The binder, an antibody Fv, covers a patch of loops and neighbouring helix and strand on an ester cyclase from Actinomycetota. All structures here are predicted, and every outcome is computed from them rather than measured.

Target: MPDPSPTSTPLAPPNDVTNAQLVQWAFDRINAQDVESLRNFFWTADSTVHFPTGTCHGSTEIAAYFDQVFAAVTDFAFEMVSIAESGNDVLAHWHLTGRHVGTFVGIAATGRRIDFDGFDHFVIEDGKVVTNTVRYDQMEFARQIKLLPPDGSIADRALKAAFNAKTRVVSVARRR

Starting design: VH: QVQLQESGPGLVKPSQTLSLTCSFSGFSLSTAGGIVGWIRQPSGKGLEWLAYINYIDEKIYNPSLKSRLTISKDTSKNQVSLKITSVTAADTAVYFCARLEEASFAYWGQGTLVTVSS VL: DIQMTQSTSSLSASVGDRVTITCRASKRINKSLAWYQQKPGKAVKLLIYYARTLQSGVPSRFSGSGSGTDYTLTISSLQQEDFATYFCQQSYFLPFTFGQGTKLEIK

Predicted starting complex, target first:
Amino acid sequence: MPDPSPTSTPLAPPNDVTNAQLVQWAFDRINAQDVESLRNFFWTADSTVHFPTGTCHGSTEIAAYFDQVFAAVTDFAFEMVSIAESGNDVLAHWHLTGRHVGTFVGIAATGRRIDFDGFDHFVIEDGKVVTNTVRYDQMEFARQIKLLPPDGSIADRALKAAFNAKTRVVSVARRR
Amino acid sequence: QVQLQESGPGLVKPSQTLSLTCSFSGFSLSTAGGIVGWIRQPSGKGLEWLAYINYIDEKIYNPSLKSRLTISKDTSKNQVSLKITSVTAADTAVYFCARLEEASFAYWGQGTLVTVSS
Amino acid sequence: DIQMTQSTSSLSASVGDRVTITCRASKRINKSLAWYQQKPGKAVKLLIYYARTLQSGVPSRFSGSGSGTDYTLTISSLQQEDFATYFCQQSYFLPFTFGQGTKLEIK
Repeated sequence: MPDPSPTSTPLAPPNDVTNAQLVQWAFDRINAQDVESLRNFFWTADSTVHFPTGTCHGSTEIAAYFDQVFAAVTDFAFEMVSIAESGNDVLAHWHLTGRHVGTFVGIAATGRRIDFDGFDHFVIEDGKVVTNTVRYDQMEFARQIKLLPPDGSIADRALKAAFNAKTRVVSVARRR
Repeated sequence: QVQLQESGPGLVKPSQTLSLTCSFSGFSLSTAGGIVGWIRQPSGKGLEWLAYINYIDEKIYNPSLKSRLTISKDTSKNQVSLKITSVTAADTAVYFCARLEEASFAYWGQGTLVTVSS
Repeated sequence: DIQMTQSTSSLSASVGDRVTITCRASKRINKSLAWYQQKPGKAVKLLIYYARTLQSGVPSRFSGSGSGTDYTLTISSLQQEDFATYFCQQSYFLPFTFGQGTKLEIK
């Protein structure tokens, strides 16, 4: 059986909005915990979103991906830093906050605060997403959850030194 | 296998500090992904989340009780502790510790009853 | 704080019955919902997380459904060992909050 009926009616974007205003509306819906409105009014069966972790095709896959992200991050919130529009292209710079309490980008829950910036590029035609590319600094996220040591720390320098030593050994072997 | 067990004083007088200990096995709070929380259940009432602590000693409290709660860990002993100051009859409850996984409490202790009574 | 309401506090049923327990959130929680089983003298047991995902080792007669604010736990054919109290819990907002519970009793 598909999902039961939603508890609220999907909310359409305002009339006569620019592409940038439409993108702001979409982020406002996400912050209102209303992915269903995006499924109905922002994405189509032909929309493609390229996340750093993989590509989603069509509104159903995209909505399901966001459901998983929201399940893994409690107190999830975007703050829009800046939006720029040129024709059908929209670039959005956002700041993400929340707490990592479930599997997120392949990393099991750490309980840690999530606090980083990222960017979306949207191609919008007739008020719908054609493609969307999502990018953020995955190494900064890895450092926040302690998967990687802080940049420039003693541990970081030691790791890089070990890697460089291995590279030297491999280079010498190849010349022989 | 993951196991958790609570221990506590049983009876505490009003205005005193309630101290609880969670002993666990099958995982460590010295490695990535270790998260232990405390939940309580007053008699005839629902469950209330109190706090969690993670492997890097980050501590998150329920705001309604934050001023009275202290959570801590002893990684070498596989223990997590909770203190609640200035207790009243409203703090009478069964206290549970649990491991958080996938935004839910996947493994629970059996609980320990604490009664606040003069 | 997000209030989780289980409208039925007690439910009577017989072995073999299909049982449905409901839980309503005061705001949309995007399927960030867990179901727990509590029996006297035993540790609380996680049944379902993310609204629909069955925890390892939980019998397939348990299932979860719902979205937005309304969620259900279904036991397709009630067994003797299923008489217990069932709680929902949301994890989309801090603090984590629980429903008050539904006690499932033998008829």

Numbering is sequential along each chain. Binder residues are marked VH or VL, and unmarked residues belong to the target. Each candidate is made from the incumbent, the best design so far, and compared with it.

## Candidate 1

VH Y55 rests on T110 and hydrogen-bonds to the I145 backbone, while VL S32 grazes F70 and A71. What follows from Y to R at VH position 55 and S to D at VL position 32?

Result: Predicted binding is much weaker, and the starting design stays. No reliable pose emerges. Losing the tyrosine's contacts may hurt, as may placing a charge beside nonpolar F70 and A71.

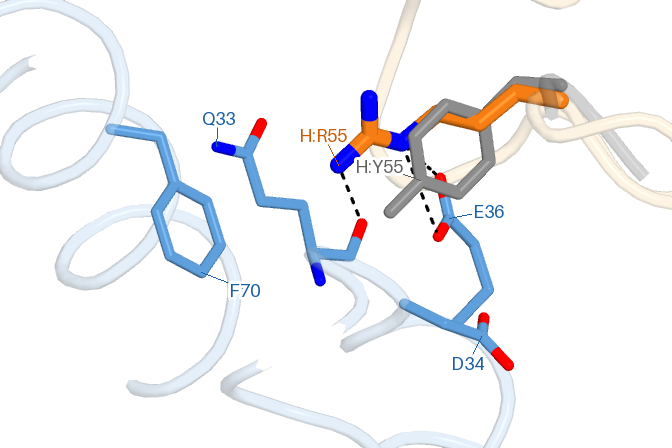
Y to R at VH position 55, with the old binder overlaid on the new pose: old side chain gray, new orange, and target Q33, D34, E36 and F70 blue. These views use one predicted model apiece and draw its polar contacts as dashes; a bond that most other predictions lack is treated as absent in the text.

## Candidate 2

VH Y55 contacts T110 and I145, and VH E58 forms a salt bridge with R99. How do Y to V at VH position 55 and E to A at VH position 58 fare?

Result: Predicted affinity falls sharply, and the binder cannot be placed with confidence. Valine lacks the tyrosine's reach and hydroxyl, and alanine cannot pair with arginine, so either loss could be responsible.

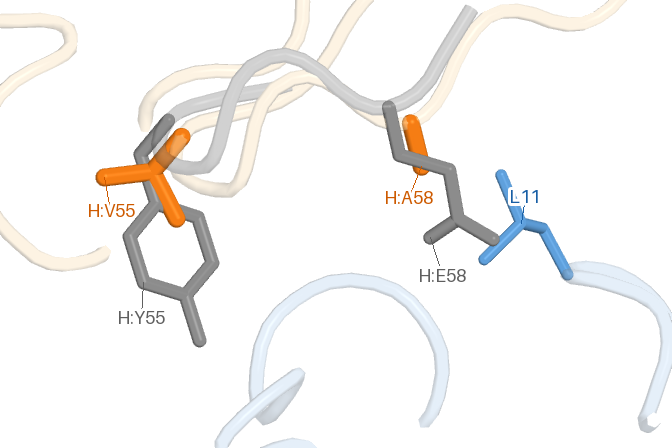
Y to V at VH position 55 and E to A at VH position 58, with L11, the old binder overlaid on the new pose.

## Candidate 3

Neither VH A32 nor VL R52 touches the target consistently. What comes of A to I at VH position 32 and R to T at VL position 52?

Result: This candidate is predicted to bind better and becomes the incumbent, with both edits. VH I32 lies against K146 and L147, while VL T52 makes no lasting contact. Added nonpolar packing is the likeliest reason, though neither edit is tested alone.

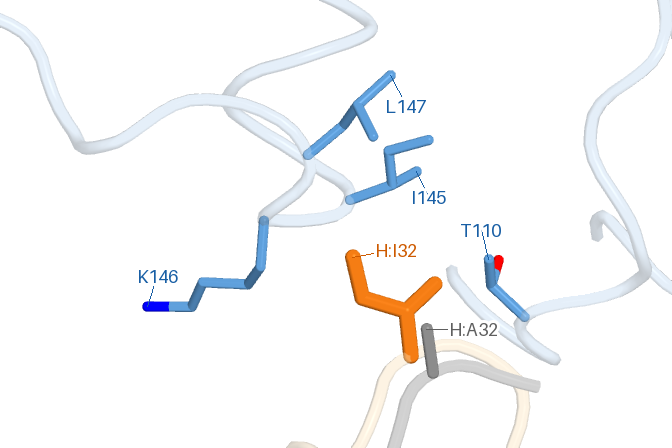
A to I at VH position 32, with T110, I145, K146 and L147.

## Candidate 4

VH A103 sits against V101, their backbones hydrogen-bonded. VL L94 touches T74, D75 and R99, and its backbone bonds to D75. What do A to R at VH position 103 and L to D at VL position 94 do?

Result: The pair is predicted to destabilize the complex greatly, leaving no trustworthy pose. Arginine may crowd V101, and aspartate may be repelled by D75.

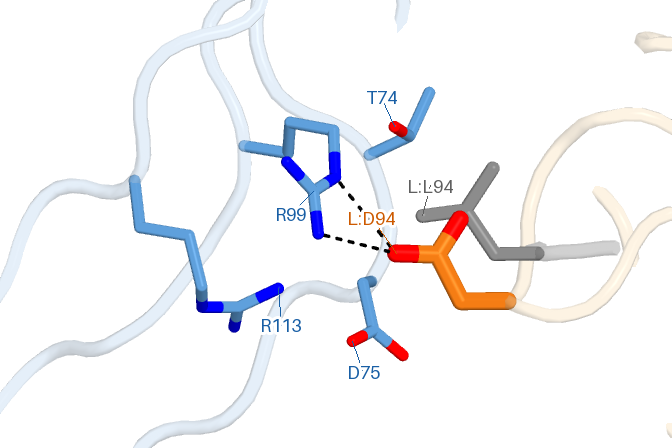
L to D at VL position 94, with T74, D75, R99 and R113.

## Candidate 5

In the incumbent, VL S32 hydrogen-bonds to the F70 backbone. VL Y92 leans on Q33 and F70, its backbone bonding to T74 and D75. What about S to R at VL position 32 and Y to K at VL position 92?

Result: Predicted binding is about the same, so the incumbent stays. VL R32 keeps the hydrogen bond and packs against F70 and A71. VL K92 retains Q33 and the backbone bonds, but both it and VL N30 lose F70. Gains and losses may cancel.

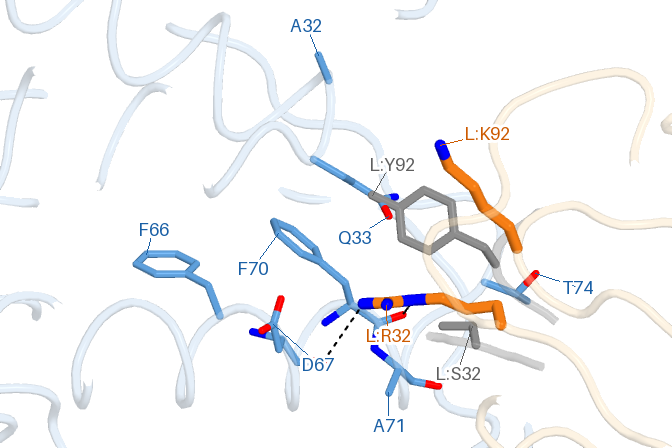
S to R at VL position 32 and Y to K at VL position 92, with Q33, F70, A71 and T74.

## Candidate 6

VH I35 lies along A109, T110 and G111, and VH E102 hydrogen-bonds to the side chain and backbone of T103. How does the complex respond to I to Y at VH position 35 and E to S at VH position 102?

Result: The modelled interaction gets far weaker, and the pose is uncertain. Tyrosine may be too bulky for its space, and serine too short to reach T103.

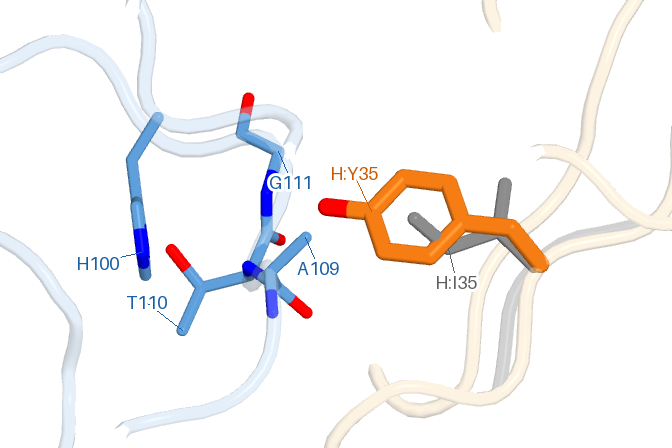
I to Y at VH position 35, with H100, A109, T110 and G111, the old binder overlaid on the new pose.

## Candidate 7

VH I60 rests against R99, and VL S32 bonds to the F70 backbone. What happens with I to M at VH position 60 and S to I at VL position 32?

Result: The design is predicted to bind much worse, with no dependable structure to inspect. Isoleucine cannot supply serine's hydrogen bond, and flexible methionine may pack less well against R99.

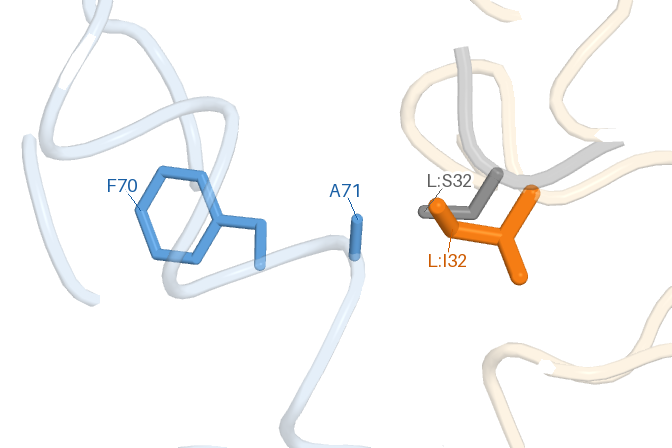
S to I at VL position 32, with F70 and A71.

## Candidate 8

VH I35 contacts A109 through G111, while VH Y52 covers G111 and hydrogen-bonds to its backbone. Where do I to W at VH position 35 and Y to R at VH position 52 lead?

Result: Predicted affinity falls steeply, and no convincing arrangement appears. Glycine lets a partner approach closely, and either a larger ring or a long charged side chain could spoil that fit at G111.

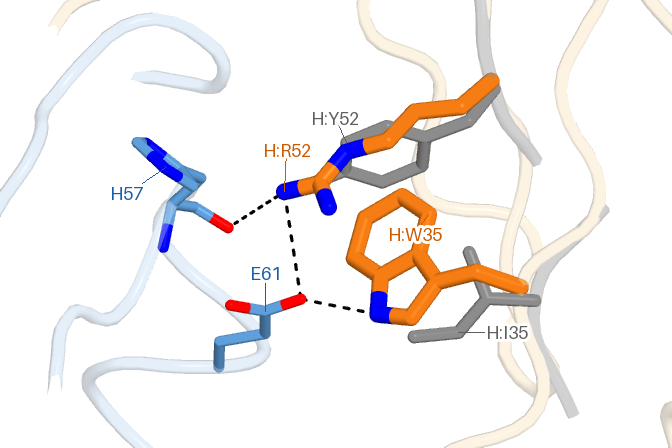
I to W at VH position 35 and Y to R at VH position 52, with H57 and E61, the old binder overlaid on the new pose.

## Candidate 9

VH N54 hydrogen-bonds to the T110 backbone, and VL Y92 contacts Q33, F70, T74 and D75. What is the effect of N to S at VH position 54 and Y to N at VL position 92?

Result: Predicted binding is far weaker, and the binder's placement is unresolved. The shorter side chains may fail to reach T110 and Q33, respectively.

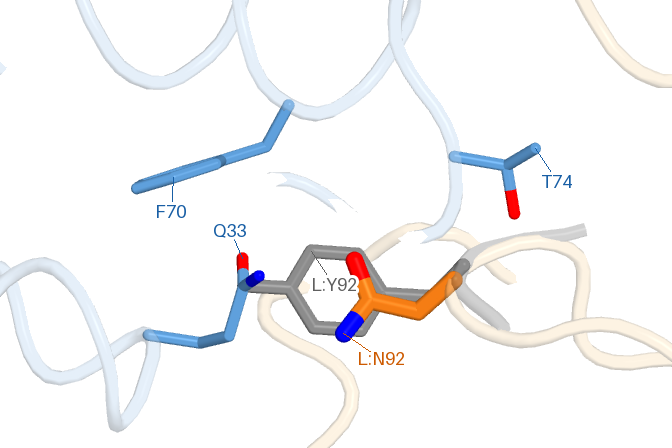
Y to N at VL position 92, with Q33, F70 and T74.

## Candidate 10

VH G33 brushes A109 and T110, and VL R28 hydrogen-bonds to the T7 backbone. How do G to V at VH position 33 and R to S at VL position 28 turn out?

Result: The modelled interaction gets weaker. VH V33 packs against T110, but VL S28 has no steady partner, VH I32 loses L147, and VH E58 loses a salt bridge with R112. Replacing glycine may shift the VH loops.

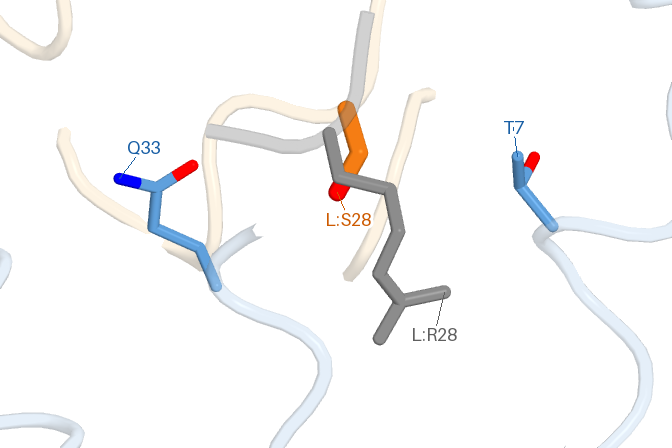
R to S at VL position 28, with T7 and Q33.

## Candidate 11

VH E101 only skims V101, while VL Y92 packs against Q33 and F70 and bonds through its backbone to T74 and D75. What follows from E to G at VH position 101 and Y to K at VL position 92?

Result: Predicted affinity rises, and both edits enter the incumbent. VH G101 lightly touches V101 and A109, and VH E102 gains a backbone bond with V101. VL K92 keeps Q33 and its backbone bonds but loses F70, as does VL N30, and VL S32 loses its bond there. Glycine may let the loop settle closer, though its effect is not isolated.

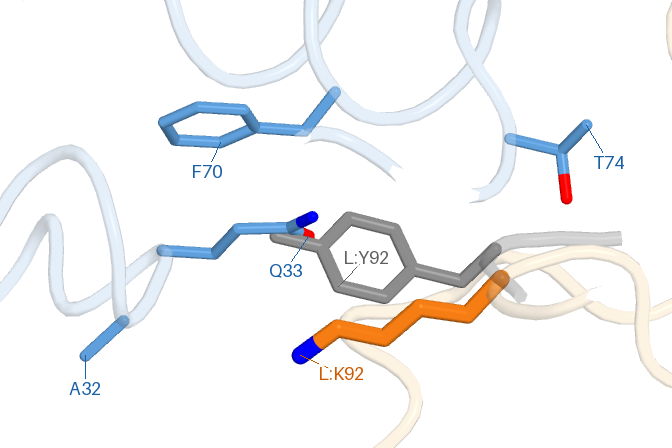
Y to K at VL position 92, with A32, Q33, F70 and T74.

## Candidate 12

VL Y50 sits on A71, and VL F93 bonds to T74 through its backbone. What do Y to G at VL position 50 and F to S at VL position 93 do?

Result: Predicted affinity is essentially unchanged, and neither edit is kept. VL S93 preserves the backbone bond, while VL G50 loses A71 and VH L100 loses V101. The contacts do not explain why these losses cost so little.

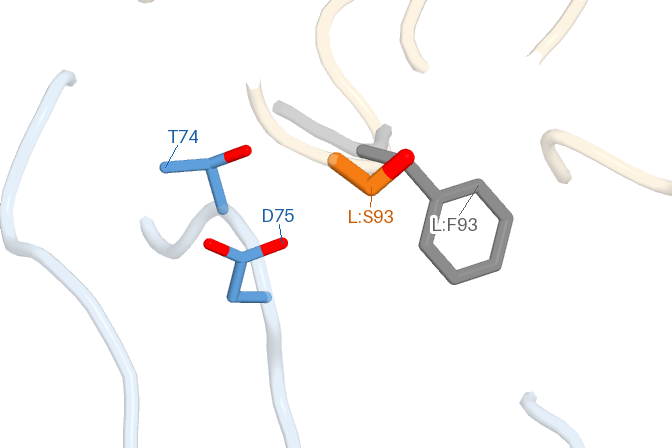
F to S at VL position 93, with T74 and D75.

## Candidate 13

VH N54 bonds to the T110 backbone, and VL S32 now just grazes F70 and A71. What comes of N to T at VH position 54 and S to I at VL position 32?

Result: This candidate is predicted to bind far worse. VH T54 packs against G111, VL I32 against A71 and VH Y55 against K146, but the T110 bond disappears and VH L100 loses V101. The new packing apparently cannot offset those losses.

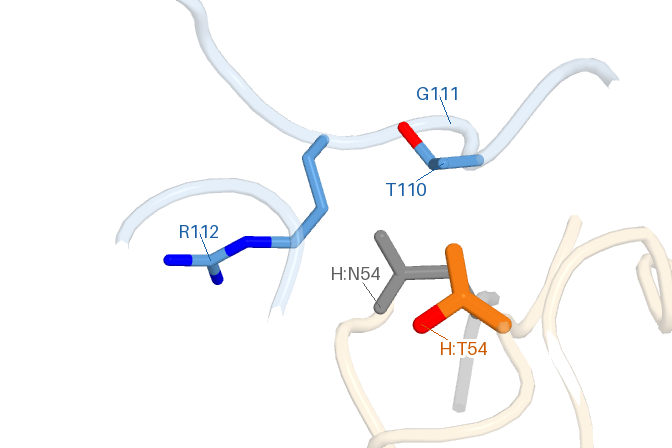
N to T at VH position 54, with T110, G111 and R112.

## Candidate 14

VL R28 now scarcely reaches S8, and the VL F93 backbone bonds to T74. How do R to P at VL position 28 and F to S at VL position 93 fare?

Result: The pair is predicted to stabilize the complex, and both edits are kept. VL P28 makes no lasting contact, and VL S93 retains the bond. Elsewhere, VH I32 gains packing with A108 and T110, and VH G33 gains a backbone bond with A109. Contacts at the edited positions do not explain the gain, which may be indirect.

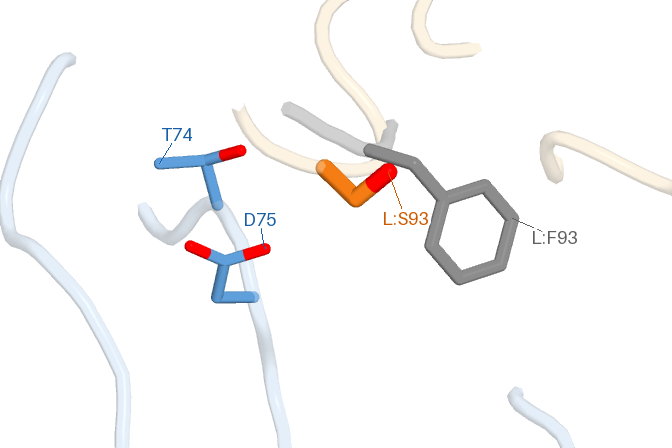
F to S at VL position 93, with T74 and D75.

## What the predictions favor

Candidate 14 is the best overall, with much stronger predicted binding than the start. It combines the edits of candidates 3, 11 and 14.

Final design: VH: QVQLQESGPGLVKPSQTLSLTCSFSGFSLSTIGGIVGWIRQPSGKGLEWLAYINYIDEKIYNPSLKSRLTISKDTSKNQVSLKITSVTAADTAVYFCARLGEASFAYWGQGTLVTVSS VL: DIQMTQSTSSLSASVGDRVTITCRASKPINKSLAWYQQKPGKAVKLLIYYATTLQSGVPSRFSGSGSGTDYTLTISSLQQEDFATYFCQQSKSLPFTFGQGTKLEIK

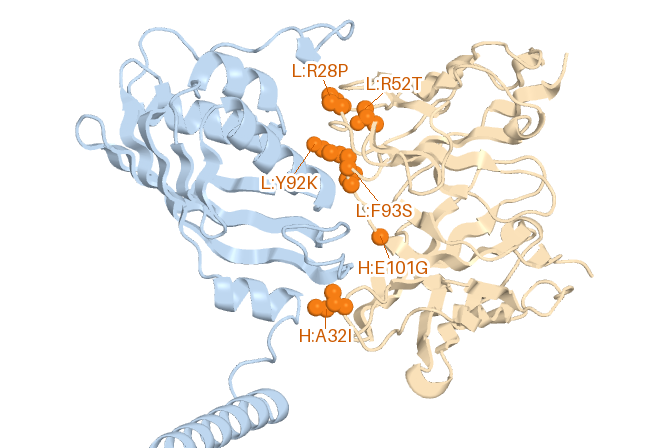
The final complex, target pale blue and binder pale orange, with side chains that differ from the start as orange spheres.

The predictions favor a close VH fit along A108 to R112: isoleucine at VH positions 32, 35 and 56, glycine at 33, and hydrogen-bonding VH Y52, N54 and Y55. Acidic VH E58 pairs with R99 and R112, and VH I60 packs against R99. Around V101 and T103, they favor flexible VH G101, hydrogen-bonding VH E102 and small VH A103.

VL positions 91 to 94 hold T74 and D75 mainly through backbone bonds, which accommodate lysine at 92 and serine at 93, while leucine at 94 adds packing.

Because edits come in pairs, blame is tentative. Still, the predictions disfavor aromatic bulk at VH position 35, replacing the VH side chains that form hydrogen bonds or salt bridges, new charges at VH position 103 or VL position 94, and aspartate or isoleucine at VL position 32.